# Mutating a minibinder against a Verticillium prolyl 4-hydroxylase domain protein

The target was a prolyl 4-hydroxylase alpha subunit domain-containing protein from Verticillium.

Target sequence: MVLFCRLRTAIAILGFNAVIKAQNREQAPLVTAVDNSTCEQPSYRVHIFSTSPLVIYLTDFISPSERQQLQSLAADTFTKSSVVDADGHASHHAVRASESTALPPSELVDCLHQRALAFQGLDAAAAARLEPLQLVRYSAGGHYHFHTDWFTSPSQATALQGGNRATSFFAYVSVGEGTIGGGTSFPLLEAPREGTWCRWVDCDAERDKGAVFRPIEGSAVFWENLGKDGAGDVRTLHAGEPVVMGSKIGMNIWTRQAALGDDIRSSKP

Starting binder sequence: GIDFDGILDSMKESDHPRDFVPIFIYAVREGLLTKEQREKLREFLEEKRDDPENRESFDRLLEEIRKA

Predicted starting complex, target first:
């Protein structure tokens, strides 16, 4: 069911009994950040999967034009990163994809950061809490082992790093024609096995995989990593399911608890 | 059930296996592991606990396993 509410702030107050009459409806962009006249304002839709932990599936979050721009930037950057990573030959399959890159500052990145802040109800000052956008490329056989985005080690969540990761988006930038697999599994979350959620969740997935979100181009999964006490929520454990055939490019958007130092926010190839 | 064998494999291959300790503390406390899975976990923790980076967190999880 597509959740269509007036404004995000109205949703956060309480769920009113006002059943939204317009289904497949455009949402006005929920913008609380500084208006950037060159930024796209896609009318994305919000589907609340879980309220505890908060997990939301967003459709049409990254526009077709933005996806093309990201792919162009990522292709060049991946080529450079792949050469460096290939020198080490990642023969041990760590929890990470074989090819990843962080995007340098740009107008596109600023626009996507502003959209992520607006969705979260955060003001423009919170831009300092965002890590550089990270893109990840998966080819056939590619996967990402179970992991959490939040950290247990103090060395990965220092004050300079802005503390721990408060929230995550994982957006599907590119899903090659004929791709099989490549969803995002949350094994500690229960998933519906039928109904309208099957449009965004693989309701036929093996039960031991929990909720498996479909890799739909332009869509994203958003979740809160930390509980109210600031501790990592174990239920946000997830994996990138194997890409059996085809290819996928995903994008991580991470919001730290506090502002990062300038050096960390500014990533250069 | 939940794919704890797959989660343990991920832990074994991780550069930071201590990040899985809260996951397995939760699983032990909730009674979600089979006897075989608990033993596999215990064996891995004992084998790798000499690494100072992991020792304290692994010892906490080993204590949770003993209590279960």
């Amino acid at each position: 069911m597509v959740l269509f509410c007036r404004l995000r702030t109205a949703i956060a107050i309480l769920g009113f009994n006002a059943v939204i009459k317009a289904q497949n409806r455009e949402q006005a962009p929920l913008v609380t950040a500084v208006d950037n006249s060159t930024c796209e304002q896609p009318s994305y839709r919000v589907h609340i999967f879980s309220t505890s932990p908060l997990v939301i599936y967003l459709t049409d979050f990254i526009s077709p034009s933005e996806r093309q721009q990201l792919q162009s930037l990522a292709a060049d950057t991946f080529t450079k990163s792949s050469v460096v990573d290939a020198d080490g030959h990642a023969s041990h399959h760590a929890v990470r994809a074989s090819e990843s890159t962080a995007l340098p500052p740009s107008e596109l990145v600023d626009c996507l950061h502003q959209r992520a802040l607006a969705f979260q109800g955060l003001d423009a000052a919170a831009a300092a809490r965002l890590e550089p956008l990270q893109l990840v490329r998966y080819s056939a056989g590619g996967h990402y082992h179970f992991h959490t985005d939040w950290f247990t080690s103090p060395s990965q969540a220092t004050a300079l790093q802005g503390g721990n990761r408060a929230t995550s988006f994982f957006a599907y930038v590119s899903v090659g024609e004929g791709t099989i697999g490549g969803g995002t599994s949350f094994p500690l979350l229960e998933a519906p096995r039928e109904g309208t959620w099957c449009r965004w969740v693989d309701c036929d997935a093996e039960r031991d995989k929990g909720a498996v979100f479909r890799p739909i181009e332009g869509s994203a999964v958003f979740w809160e990593n930390l509980g109210k006490d600031g501790a990592g929520d174990v239920r946000t454990l997830h994996a990138g399911e194997p890409v059996v055939m085809g290819s996928k490019i995903g994008m991580n958007i991470w919001t730290r608890q506090a502002a990062l130092g300038d050096d960390i926010r500014s990533s250069k190839p | 059930g939940i794919d704890f064998d797959g989660i343990l494999d991920s832990m074994k291959e991780s550069d930071h296996p201590r990040d899985f300790v809260p996951i397995f503390i939760y699983a032990v406390r909730e009674g979600l592991l089979t006897k075989e899975q608990r033993e596999k976990l215990r064996e891995f923790l004992e084998e790798k606990r000499d690494d100072p980076e992991n020792r304290e967190s692994f010892d906490r999880l080993l204590e949770e396993i003993r209590k279960a």

Every structure and binding outcome here came from prediction, not measurement.

## Helix 3 and the N-terminus

Step 1 made F44Y in helix 3 of the binder, where Phe44 had no consistent contact with the target. Computed against the starting design, the mutation was strongly positive for binding, and the variant became the baseline. Tyr44 made no consistent contact either, so the interface did not explain the benefit of its added hydroxyl.

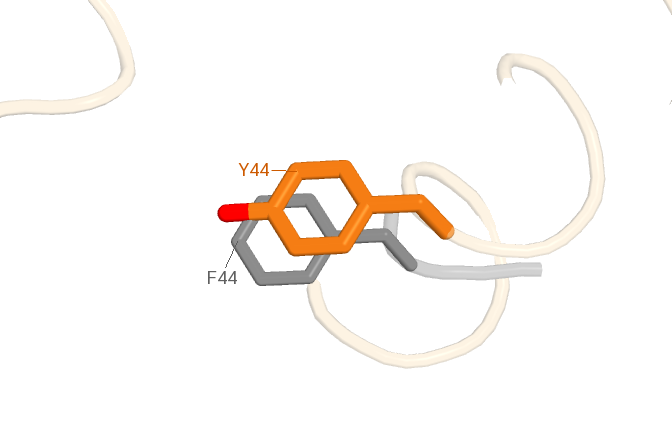
F44Y, with the old side chain gray and the new one orange; target residues, blue in the close-ups, are too distant to appear here. Throughout, dashed lines are the polar contacts of just the one model drawn; the text counts only contacts that most of the models share.

Step 2 added G1M at the binder's N-terminus, where Gly1 grazed target Arg207 and Asp208. Versus the baseline, this variant was predicted to be much the stronger binder, and F44Y+G1M became the new baseline. Met1 touched the same pair just as lightly, while binder Glu13 gained a hydrogen bond to target His143. The benefit may therefore have been indirect.

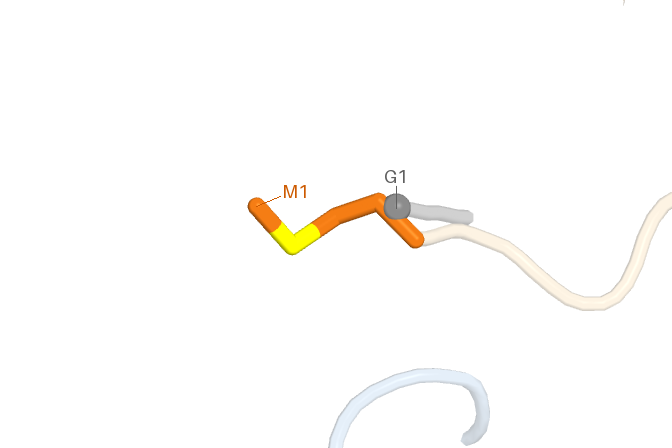
G1M, with no target residue near enough to draw.

## Helices 1 and 2

Step 3 tested R18Q in helix 2, where Arg18 hydrogen-bonded to target Thr152 and rested against Ser153. Engineered into the baseline, the mutation roughly preserved predicted binding, and it was not carried forward. Gln18 only brushed Thr152, which suggested that the arginine's contacts contributed little.

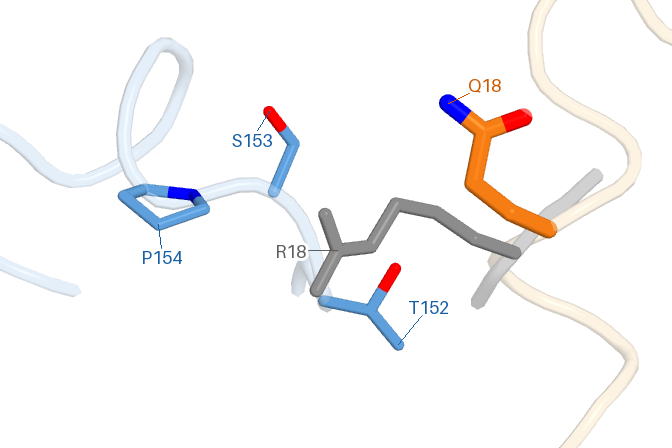
R18Q beside target Thr152, Ser153 and Pro154.

Step 4 placed F4R in helix 1, where Phe4 lightly touched target Leu188. With this mutation, affinity was expected to decrease sharply, so Phe4 stayed. Arg4 found no lasting partner, and the binder shifted. Its Tyr26 met target Arg235, but its Asp3 lost a salt bridge to target Lys209 and its Pro22 left target Trp150 and Thr152. The aromatic ring may have helped position the binder despite making little direct contact.

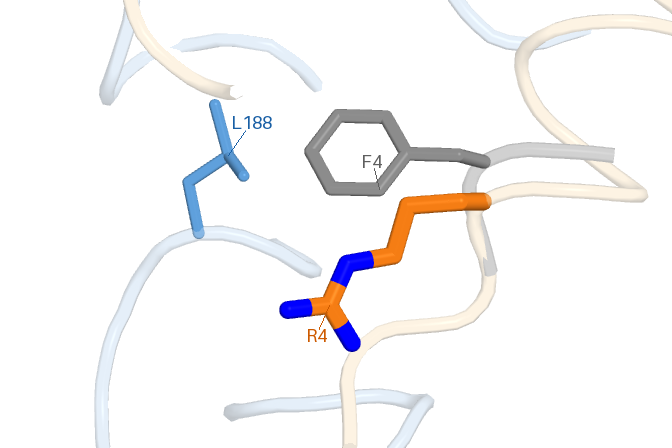
F4R beside target Leu188.

Step 5 made F20L in helix 2, where Phe20 lay against target Phe146. In silico, the mutation lowered affinity, and it was dropped. Leu20 made only glancing contact with target Phe146 and Leu237. Leucine was still hydrophobic, but probably lacked the reach and flat face needed to pack against the target's ring.

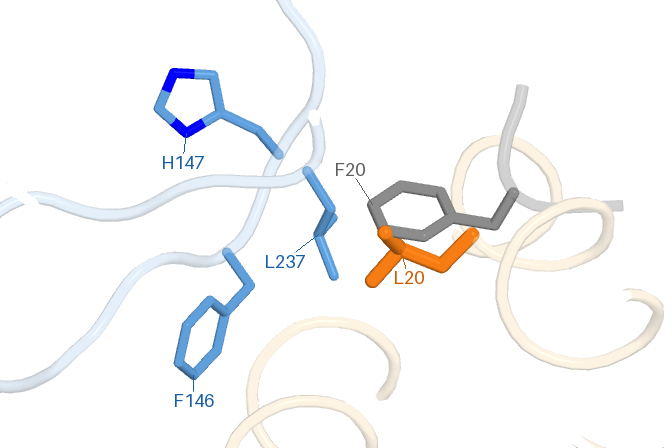
F20L near target Phe146, His147 and Leu237.

Step 6 introduced D19K. Binder Asp19 sat against target Thr152 and hydrogen-bonded to both its backbone and its side chain. The computed outcome was strongly negative for binding relative to the baseline, which stood. The variant could not be placed reliably on the target, leaving its contacts unknown. A likely cause was that lysine's long, positive side chain could not accept hydrogen bonds as the carboxylate had.

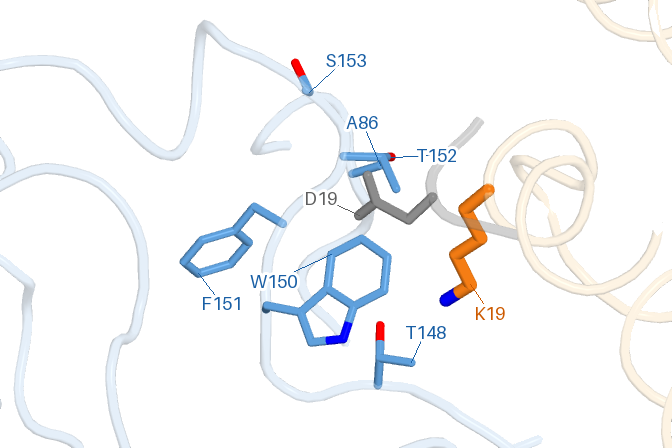
D19K with target residues including Trp150, Phe151, Thr152 and Ser153.

Step 7 tried D19S, replacing the same partner of target Thr152 with a small, neutral residue. Versus the baseline, the variant was predicted to be a far weaker binder, and Asp19 was retained. Ser19 only skimmed Thr152, and the binder moved. Its Ile2 gained contact with target Pro187, but its Asp3 and Glu13 lost their bonds to target Lys209 and His143, respectively. Both substitutions suggested that this site needed aspartate's particular reach and hydrogen-bond acceptors, beyond mere polarity.

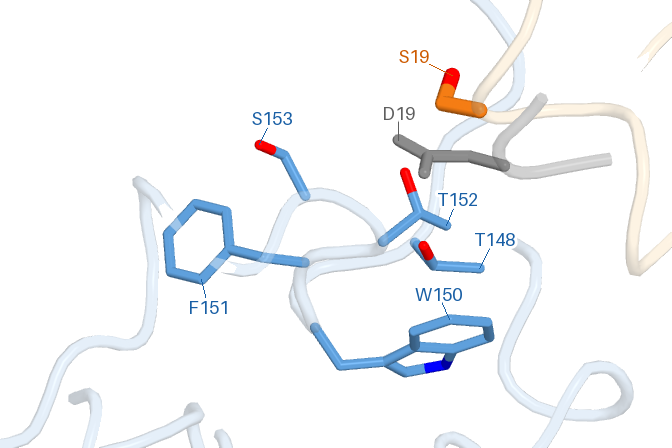
D19S near target Thr148, Trp150, Phe151, Thr152 and Ser153.

Step 8 made S10N in helix 1. Ser10 nestled against target His145 and Phe146 and hydrogen-bonded to the Phe146 backbone. Built into the baseline, the mutation greatly loosened modelled binding and was discarded. No dependable pose emerged. Asparagine could also form hydrogen bonds, but was perhaps too large to sit so close to the target's main chain.

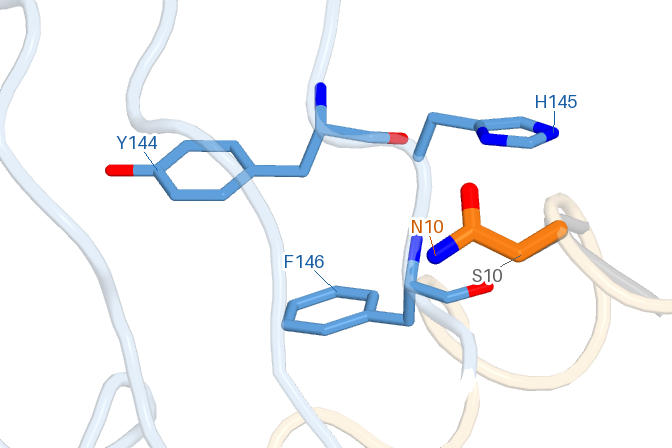
S10N laid onto the baseline's pose, beside target Tyr144, His145 and Phe146.

## The N-terminal loop and the start of helix 2

Step 9 tested D3M in the binder's N-terminal loop. Asp3 formed a salt bridge with target Lys209. It also lay against target Asp208, sharing a backbone-to-backbone hydrogen bond despite their like charges. With methionine there, affinity was expected to fall steeply, so the baseline was unchanged. Met3 spread across target Tyr144, Phe146, Pro187, Asp208 and Lys209, but formed neither polar bond. Broader packing and relief of charge repulsion apparently could not repay that loss.

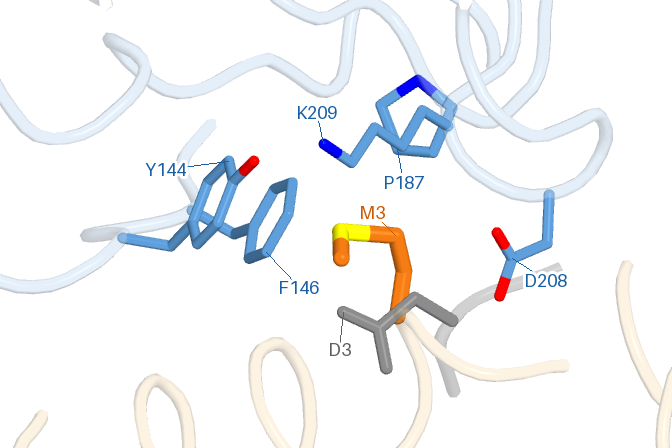
D3M among target Tyr144, Phe146, Pro187, Asp208 and Lys209.

Step 10 applied R18P to the binder arginine that contacted target Thr152 and Ser153. In silico, affinity dropped below the baseline's, and the mutation was set aside. Pro18 scarcely reached Thr152. Binder Met1 gained a backbone hydrogen bond with target Asp208 and binder Ile2 met target Pro187, while the salt bridge to target Lys209 and the hydrogen bond to target His143 disappeared. Since glutamine had given up the arginine's contacts without evident cost, the likelier problem was proline's constraint on the backbone.

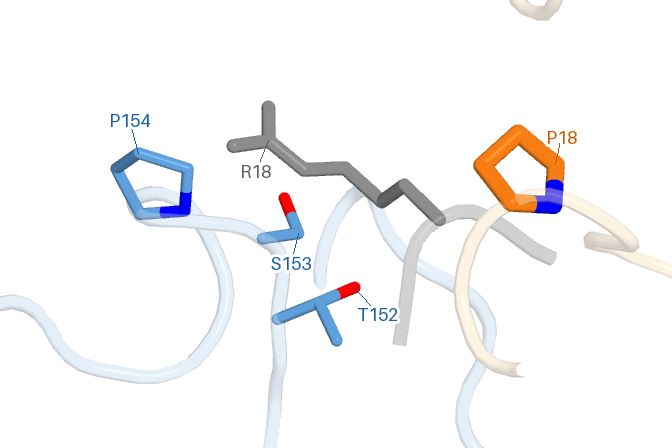
R18P beside target Thr152, Ser153 and Pro154.

Step 11 made D3T, again replacing the binder aspartate that engaged target Asp208 and Lys209. Computed against the baseline, the mutation was strongly negative for binding and was not kept. Thr3 still rested on Asp208, and binder Phe4 settled against target Leu188, but the salt bridge and backbone hydrogen bond were gone. A neutral hydroxyl seemed a poor substitute for the carboxylate.

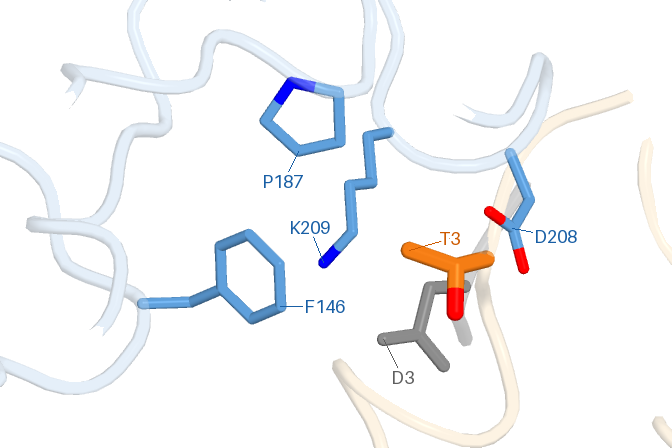
D3T near target Phe146, Pro187, Asp208 and Lys209.

Step 12 tried M1F, where binder Met1 grazed target Arg207 and Asp208. Versus the baseline, the variant was predicted to be the weaker binder, so Met1 remained. Phe1 kept the same faint contacts. Elsewhere, binder Tyr26 met target Arg235, but binder Glu13 lost its bond to target His143 and binder Pro22 left target Trp150 and Thr152. Glycine, methionine and phenylalanine had all made little contact here, so this position probably acted through the rest of the interface.

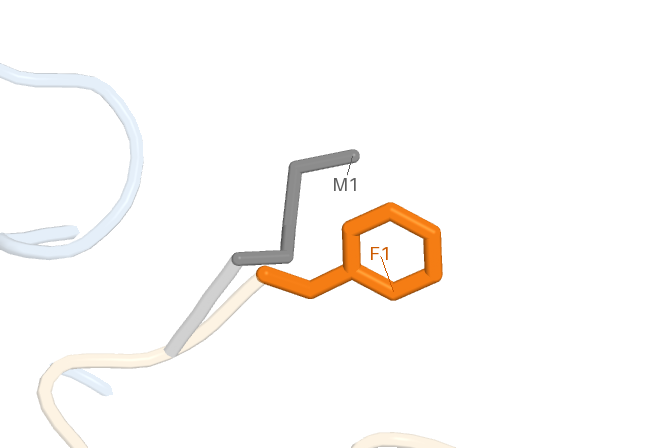
M1F, with no target residue near enough to draw.

## The binder's loops and the Val234 patch

Step 13 placed D15R in the loop between helices 1 and 2, where Asp15 had no persistent target contact. Engineered into the baseline, the mutation greatly weakened predicted binding and was rejected. Arg15 brushed target Asp85, and binder Glu13 lost its hydrogen bond to target His143. These small changes did not fully explain the result. Aspartate often stabilizes turns and helix starts, and may have done so here.

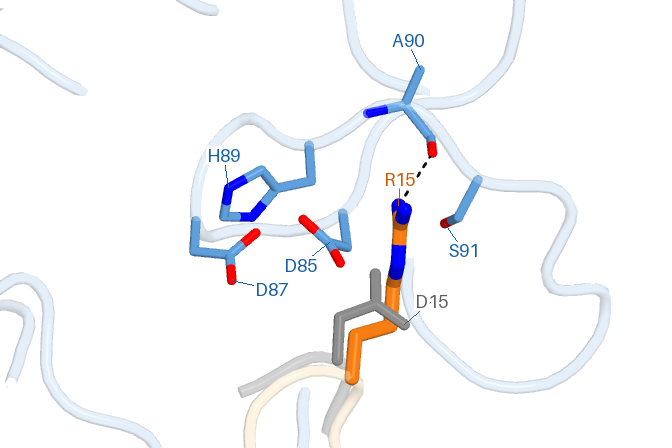
D15R with target residues including Asp85, Asp87 and His89.

Step 14 made Y26V in helix 2, where Tyr26 leaned on target Val234. With this mutation, affinity was expected to decrease greatly, and the baseline kept its tyrosine. Val26 hardly reached Val234. Binder His16 gained contact with target Gln156, while binder Asp3 lost its backbone hydrogen bond to target Asp208. Valine was probably too short to replace the ring, and its branching may also have suited the helix less well.

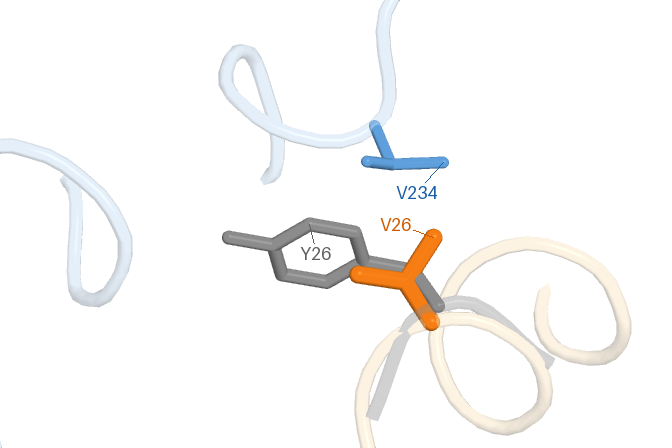
Y26V beside target Val234.

Step 15 tested D3V at the binder aspartate bonded to target Asp208 and Lys209. In silico, the mutation sharply lowered affinity, and the baseline stood. The variant had no reliable pose from which to read contacts. Methionine, threonine and valine differed in shape and polarity but all lacked a negative charge, pointing to the Lys209 salt bridge as a likely requirement.

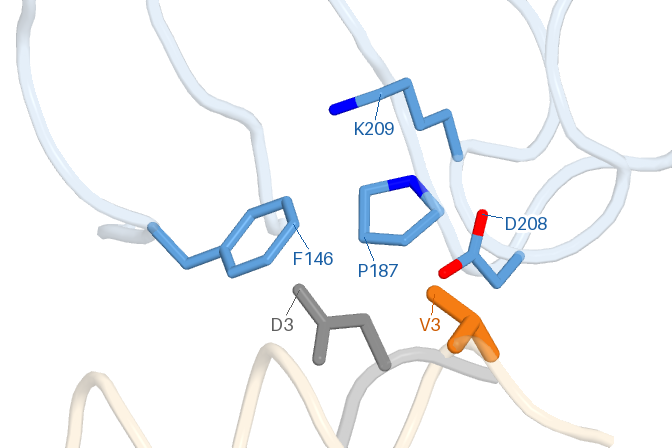
D3V with target Phe146, Pro187, Asp208 and Lys209.

Step 16 introduced I23K in helix 2, where Ile23 fitted against target Trp150, Val234 and Leu237. The computed outcome was strongly negative for binding relative to the baseline, and the mutation was dropped. The binder could no longer be positioned with confidence, probably because burying a charge against these nonpolar side chains was too costly.

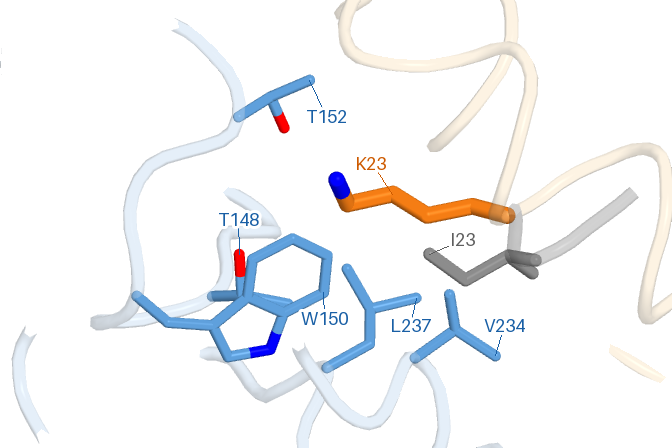
I23K with target residues including Trp150, Val234 and Leu237.

## The whole interface

The best design was F44Y+G1M. It had a confidently modelled interface and was predicted to bind far better than the starting design.

Final binder sequence: MIDFDGILDSMKESDHPRDFVPIFIYAVREGLLTKEQREKLREYLEEKRDDPENRESFDRLLEEIRKA

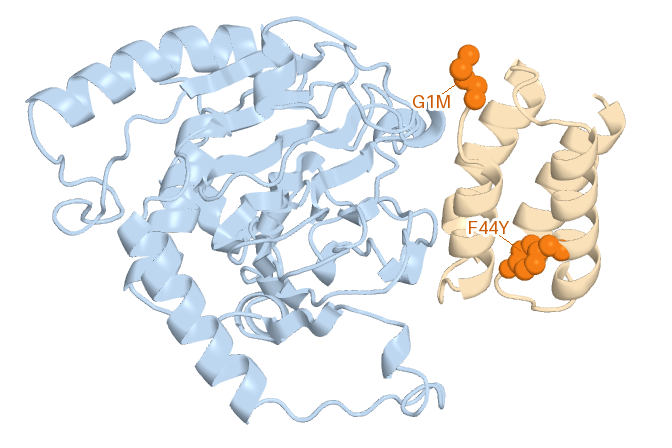
The final complex, with the target pale blue, the binder pale orange and the side chains changed by F44Y+G1M as orange spheres.

The predictions favored a binder with short, precisely placed polar side chains: Asp3 for target Lys209 and the Asp208 backbone, Ser10 for the target's Phe146 backbone, and Asp19 for target Thr152. They also favored hydrophobic packing from helix 2, with aromatic Phe20 on target Phe146, aliphatic Ile23 against target Trp150, Val234 and Leu237, and the large Tyr26 ring on target Val234. Binder Ile2, Ile7 and Pro22 added packing, and Glu13 bonded to target His143, although none of these positions was varied.

Away from the main contacts, the predictions preferred binder Met1, Phe4, Asp15 and Tyr44, so little contact did not mean freedom to mutate. Conversely, Arg18 contacted the target yet could give way to glutamine. The changes they disfavored were removing the carboxylates at binder positions 3 and 19, enlarging Ser10, shrinking the aromatics at 20 and 26, placing phenylalanine at 1 or proline at 18, and introducing positive charge at 4, 15, 19 or 23.